# Minibinder design against a dioxygenase beta subunit

The target is the beta subunit of an aromatic-ring-hydroxylating dioxygenase from unclassified Betaproteobacteria. The site runs from an aspartate-rich loop through a short strand and a helix to a second acidic loop. Every structure and every statement about binding here comes from computation, not from experiment.

Target sequence: MTGRNRAAVAYVGQTGEPMPVTEKTILAAELRLEVQEFYFRYAECLDGGRLQQWPEFFVDACTYRVATRRNLRMGPDDDLVSLSTKTSLRDRIAAIGQSEDYEPHVQRHIVSNFRIQAASDEELRVQANFQILRTFPERRTEYFVSGCYDDRIAISGKRLNFREKLCVLDSDVPPESLVYPI

Starting minibinder, 94 residues: GKEEKKEIRKMVKELERRIKKGDFSKKKGKEFLQLFLRSVLGVLKLTKDPKEKKFAKKALSIILKNNRMTPKSKPKILKATKEFIRMAKKFLKR

Predicted complex (target, then binder):
Amino acid sequence: MTGRNRAAVAYVGQTGEPMPVTEKTILAAELRLEVQEFYFRYAECLDGGRLQQWPEFFVDACTYRVATRRNLRMGPDDDLVSLSTKTSLRDRIAAIGQSEDYEPHVQRHIVSNFRIQAASDEELRVQANFQILRTFPERRTEYFVSGCYDDRIAISGKRLNFREKLCVLDSDVPPESLVYPI
Amino acid sequence: GKEEKKEIRKMVKELERRIKKGDFSKKKGKEFLQLFLRSVLGVLKLTKDPKEKKFAKKALSIILKNNRMTPKSKPKILKATKEFIRMAKKFLKR
């Protein structure tokens, strides 16, 4: 599919009859599977502790934000985390690896219910639900956070990369610490 | 290297300039924290001195725990930045 990613939109033929499974229908299903795989790879990356790879899910001119629902009305200056550019993401990951606050733990992302809200040749807007469980050494698995991703995903050839990633937490009470990317 | 130290000098001077100017609102606060983080990482990459490493890692902890310049976090961040600048200047003279 060159030039356009509107294949996710089904259409009806001139006679009004339902269209059979066609190349466009197959391509729409393929786009949805690619978006699903992108989120699964993202979650697998973080859950596997491959933090050095996390910034590579983004384009160079990107944003990564974590906010509560209450704080969304106040704009990005009131976000719990707000990073601009891939370089900023890399710097944060380097800092995590070097800081005395780096404590190994396992994250477990559950990403579900994604919806492609808008699509063009260059960008997708996707919303998805997430939950994250967390396990520290010698401790029981505990709930950490849940919320919704509201993401703008750049399309370049066959590659998907976040242009903007907004993680909206369900609770207005921020977690004590948001060091790792979510 | 010499080029890396040059870059750290530029960042340290810019940190000093922003502290003197005193404006950390909104975008400028975020830019300051990113500059501070990058400066600390620059020193960590180059230093062989265990005391400098320990000091720099403590600064990283403060930055990672305080994602914004707020009235509560600002004094802690500025104190850490001023202490880092003093250490960084000694590092740069060697």

Each candidate is compared with the parent sequence, the best design up to that point. All mutations are in the binder.

1. A56Q/K76I/E83K is predicted to leave the stability of the complex about unchanged, so the parent sequence stays. Position 56 in binder helix 3 and positions 76 and 83 in helix 4 make no lasting contact with the target before or after. Binder S61 gains a hydrogen bond to target S99, without evident benefit.

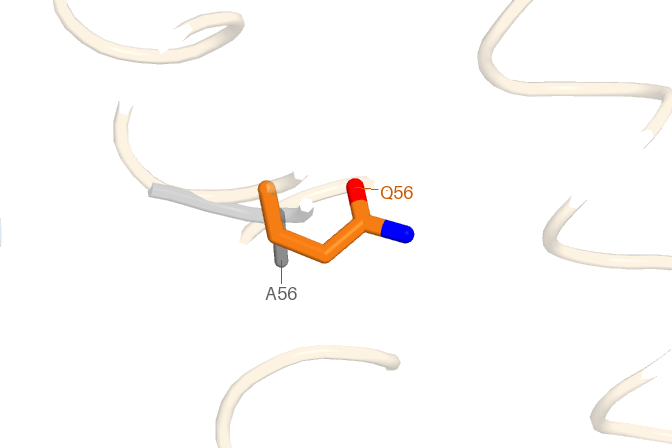
A56Q, with the old side chain in gray and the new in orange; target residues, blue in close-ups, are too distant to be drawn here. Only one of the repeated predictions is pictured each time, with dashes for its possible hydrogen bonds; the text goes by what most predictions agree on, which may be fewer bonds.

2. Q34F/R38I is predicted to destabilize the complex greatly and is dropped. In binder helix 2, R38 forms a salt bridge with target D91, which isoleucine only grazes. F34, like the glutamine it replaces, hardly reaches the target. Binder R68 also loses its salt bridge to target D78. Removing a positive charge beside D91 is a likely cause, though the mutations are not tested separately.

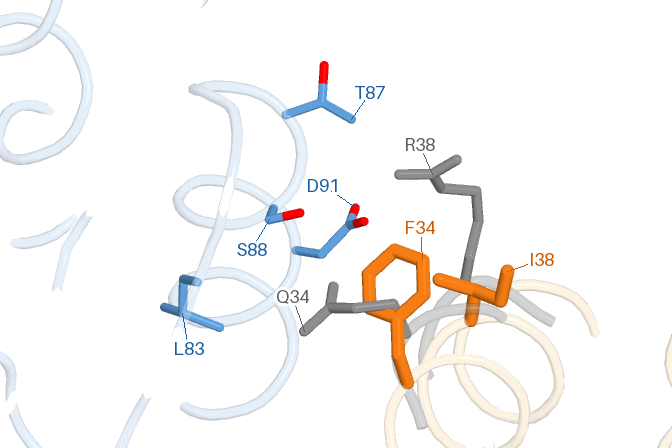
Q34F and R38I with target L83, T87, S88 and D91.

3. Q34S/L37W/L41H brings a large predicted destabilization and is discarded. In the parent sequence, L37 and L41 of helix 2 rest against target D91, and L41 also meets target A94. The candidate cannot be placed reliably on the target, so its contacts are unknown. Bulkier or more polar rings may fit poorly where the leucines lie.

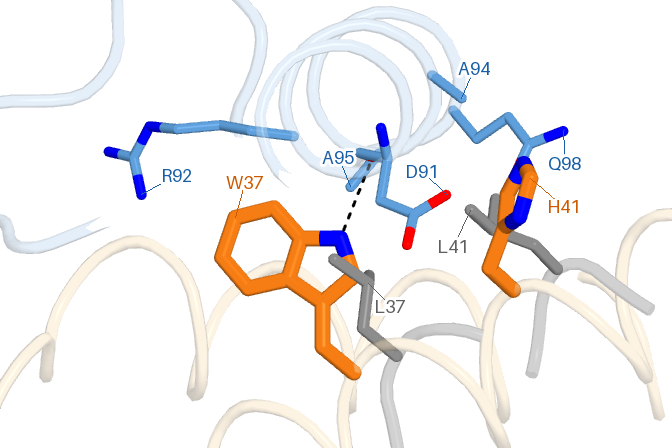
L37W and L41H with target D91, R92, A94, A95 and Q98.

4. L44I/N67F/R68M is predicted to destabilize the complex and is not kept. In the binder loop, N67 hydrogen-bonds to target R92 and the L80 backbone, whereas F67 simply lies against target L80 and L178. M68 gives up the arginine's salt bridge to target D78 and its bond to the D77 backbone. In helix 2, I44 retains little contact with target Q98. Hydrophobic side chains seem a poor exchange for polar ones beside this acidic loop.

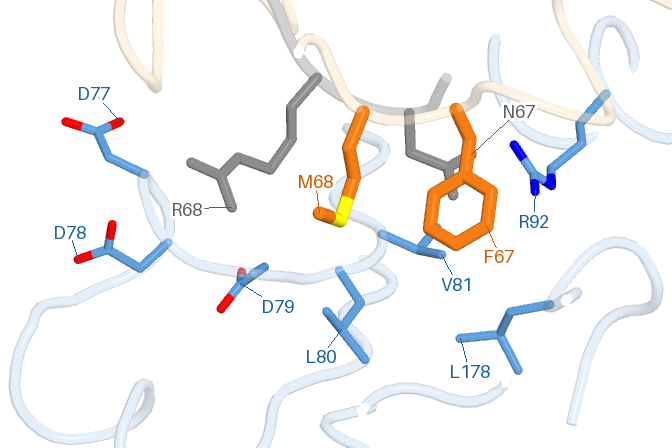
N67F and R68M with target D77 to V81, R92 and L178.

5. L44N/K57R/A80L is predicted to stabilize the complex, and this candidate becomes the parent sequence. Binder N44 hydrogen-bonds to target Q98, which leucine only leaned on. In helix 3, R57 extends the lysine's contact with target Q98 to S99 and E100, while binder S61 shifts its bonding to the backbone of target E100 and D101. Binder L80, in helix 4, has no persistent contact. A better polar match around the end of the target helix plausibly explains the gain.

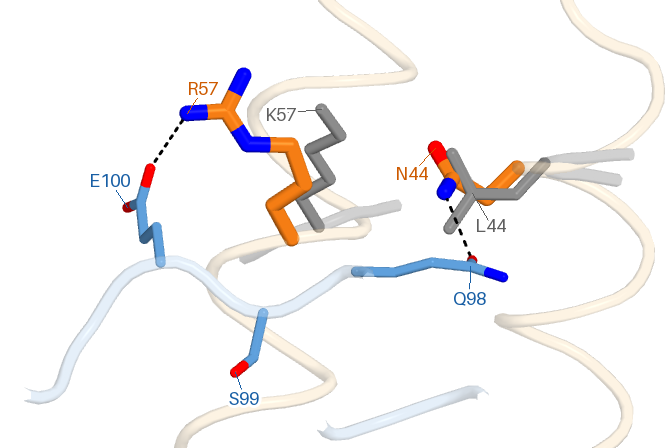
K57R and L44N with target Q98, S99 and E100.

6. With K27H/L37I, predicted stability is much the same, and the parent sequence is retained. In helix 2, H27 loses a marginal contact with target D77, and I37 keeps target D91 but not A95. New hydrogen bonds from binder K30 and Q34 to target S84 and S88, respectively, may offset these losses.

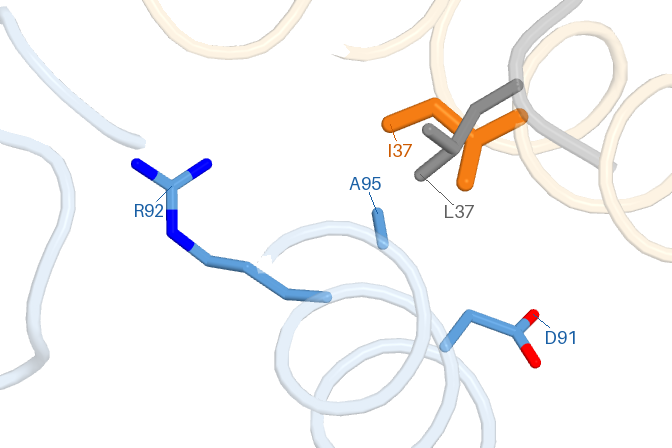
L37I with target D91, R92 and A95.

7. L60Y/N67T is predicted to stabilize the complex, and both mutations carry forward. Y60 in helix 3 covers target A95, Q98 and S99, as leucine did. In the loop, T67 keeps contact with target V81 and a bond to the S82 backbone, leaves D79 and L80, and reaches L83. Threonine offers both a hydroxyl and a methyl group, which may suit a strand with accessible backbone and nonpolar side chains. Binder K30 and Q34 also gain hydrogen bonds to target S84, and Q34 to S88.

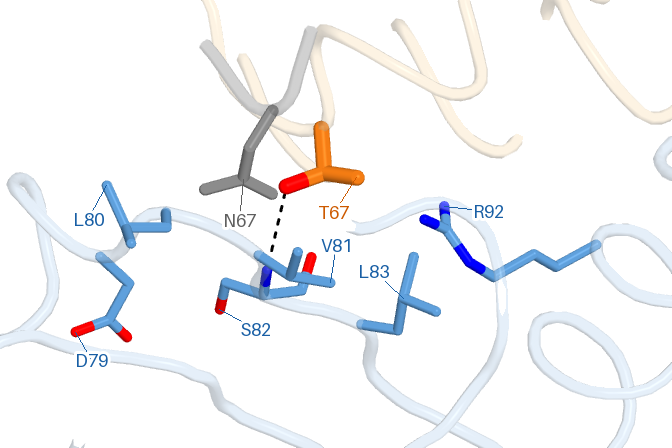
N67T with target D79 to L83 and R92.

8. Q34E/Y60L/T67S is set aside, as it is predicted to destabilize the complex. Binder E34 still bonds to target S88 but no longer to the S84 backbone, perhaps because glutamate lacks the amide's hydrogen bond donor. S67 loses target L83 and moves its backbone bonding from S82 to D79 and L80. L60 touches the same residues as tyrosine. Any of these mutations could contribute.

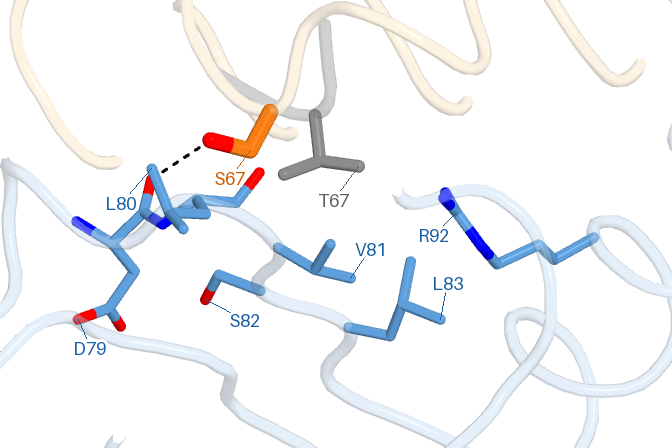
T67S with target D79 to L83 and R92.

9. R57K/Y60L, a return to the starting residues at both positions, is predicted to destabilize the complex, so the parent sequence stands. The direct contacts do not explain this: K57 keeps the backbone bond and packing with target E100, and L60 keeps target A95, Q98 and S99. Farther away, binder K30 and Q34 lose their bonds to target S84, suggesting a shift in how the binder sits.

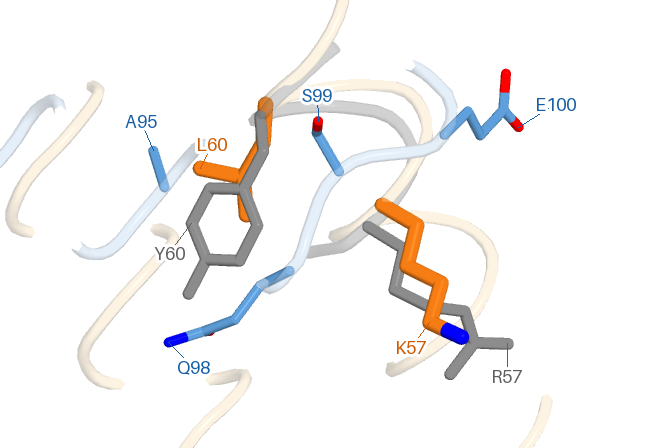
Y60L and R57K with target A95, Q98, S99 and E100.

10. For L37I/Y60L the prediction is a destabilized complex, and neither mutation is kept. Binder I37 only brushes target D91 and A95, while L60 retains the tyrosine's partners. Binder Q34 loses its bond to the target S84 backbone, and binder L41 loses target A95. Since L37I is tolerated in candidate 6, Y60L is the likelier cause, although the parent sequences differ.

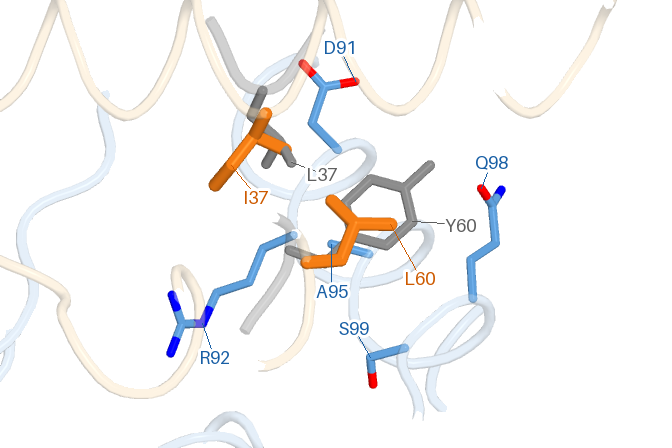
Y60L and L37I with target D91, R92, A95, Q98 and S99.

11. G42A/Y60L/R68Y is predicted to destabilize the complex and goes no further. Position 42 in helix 2 stays out of steady contact, and position 60 keeps its partners. Binder R68 bonds to the backbone of target D77 and D79 and touches D78. Y68 instead bonds to the target P76 backbone and rests on D77. Losing a positive charge near these aspartates may add to the cost of losing Y60.

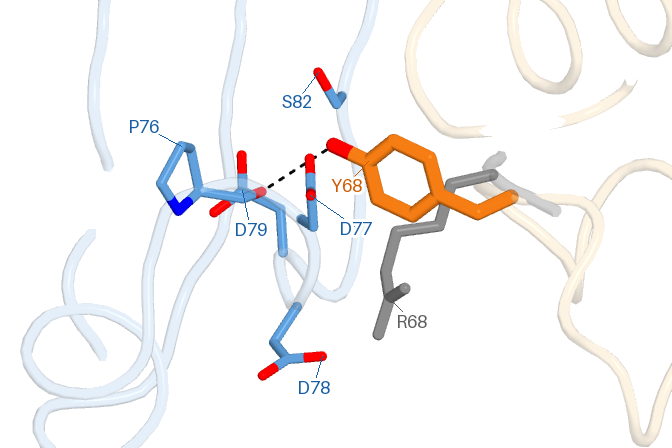
R68Y with target P76 to D79 and S82.

12. K26M/L41Q/T67S is predicted to destabilize the complex severely, leaving the parent sequence in place. M26, in a binder loop, still touches target D77. Q41 gains a bond to the target D91 backbone but loses A94 and A95, a small nonpolar patch that probably suits leucine better. S67 keeps only target V81, and the bonds from binder K30 and Q34 to target S84 disappear.

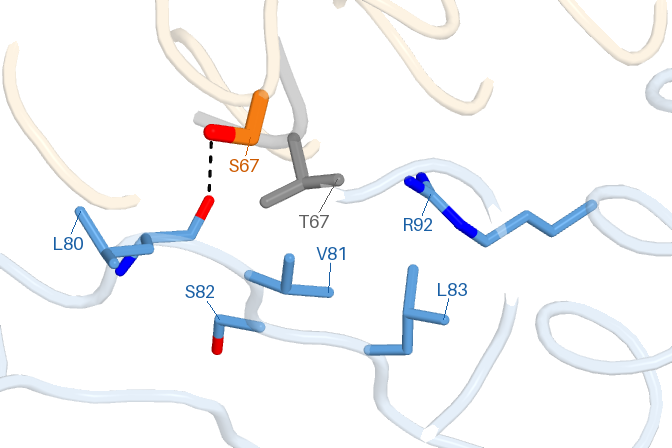
T67S with target L80 to L83 and R92.

13. I63L/K76M is predicted to stabilize the complex and gives the new parent sequence. Neither position, in helices 3 and 4 respectively, makes a sustained target contact before or after. Elsewhere, binder R38 gains contact with target T87 and a hydrogen bond to S88, and binder S61 bonds to the target E100 backbone. The effect is presumably indirect, perhaps through packing within the binder.

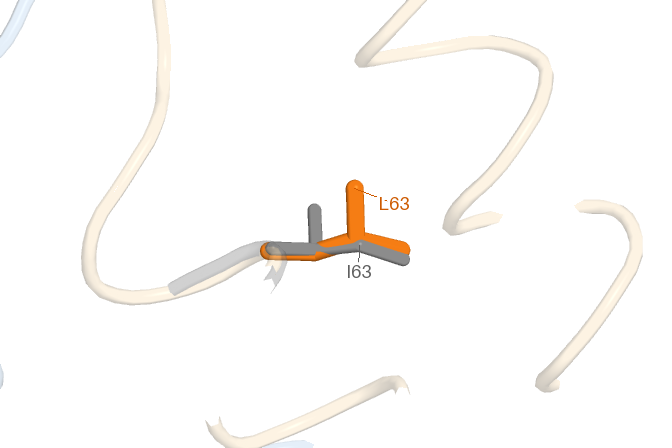
I63L, with no target residue near enough to be drawn.

14. K30R/L37A/L64S is predicted to destabilize the complex sharply and is rejected. In the parent sequence, K30 lies along target S82 to S84, L37 meets target D91, and L64 in helix 3 nestles among target R92, A95, I96 and V179. No dependable bound arrangement emerges for the candidate. Shortening both leucines probably removes important packing, though a cost from K30R cannot be excluded.

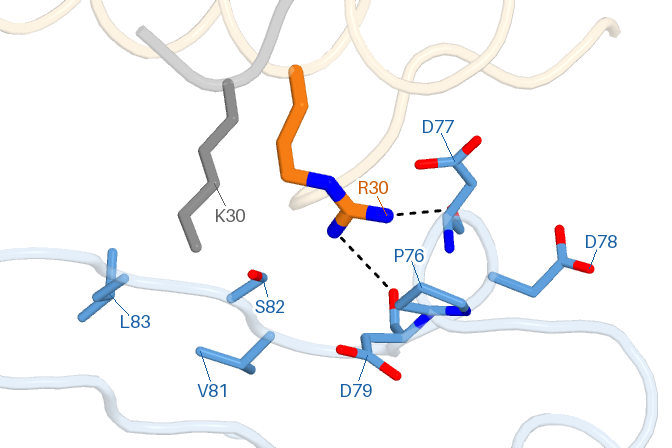
K30R with target P76 to D79 and V81 to L83.

15. G29A/Y60L is predicted to destabilize the complex and is not adopted. Position 29 in helix 2 has no regular target contact with either residue, and L60 again meets target A95, Q98 and S99. Binder K30 loses packing against target L83 and S84. As in every Y60L candidate, binder position 34 also loses its bond to the target S84 backbone. The larger tyrosine may therefore help seat the whole binder, although Y60L is never tried alone.

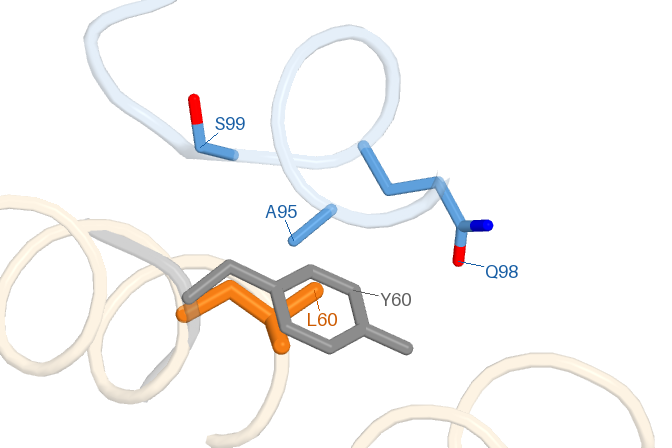
Y60L with target A95, Q98 and S99.

The best design overall is candidate 13, which carries L44N/K57R/L60Y/I63L/N67T/K76M/A80L and is predicted to form a far more stable complex than the starting minibinder.

Final sequence: GKEEKKEIRKMVKELERRIKKGDFSKKKGKEFLQLFLRSVLGVNKLTKDPKEKKFARKAYSILLKNTRMTPKSKPMILKLTKEFIRMAKKFLKR

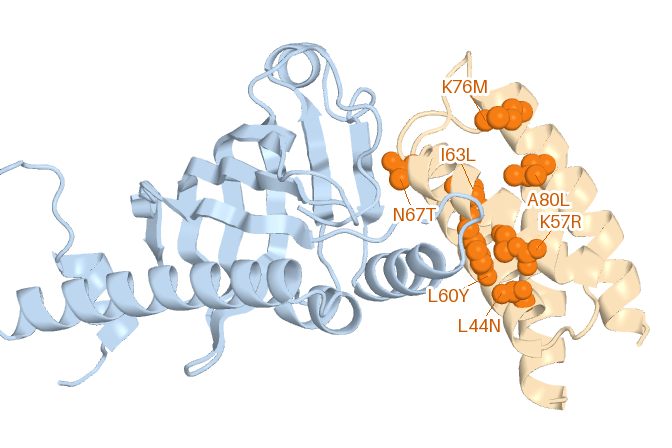
The final complex, with the target in pale blue, the binder in pale orange and side chains that differ from the start as orange spheres.

## What the target wants from a binder

The predictions favor a nonpolar center against the target helix: binder L37 and L41 around target D91 to A95, L64 between target R92, A95, I96 and V179, and tyrosine over leucine at binder position 60.

Around that center they favor hydrogen bonding, with binder K30, Q34 and T67 along the target strand, N44 at target Q98, and R57 and S61 at target E100 and D101. Positive side chains face the acidic groups: binder R38 at target D91, K65 at target D101, and R68 at target D77 to D79.

They disfavor candidates that remove the charge at binder positions 38 or 68, shrink the central leucines or make them polar, or replace T67 with serine. Because the mutations come in groups, each single-position preference is an inference.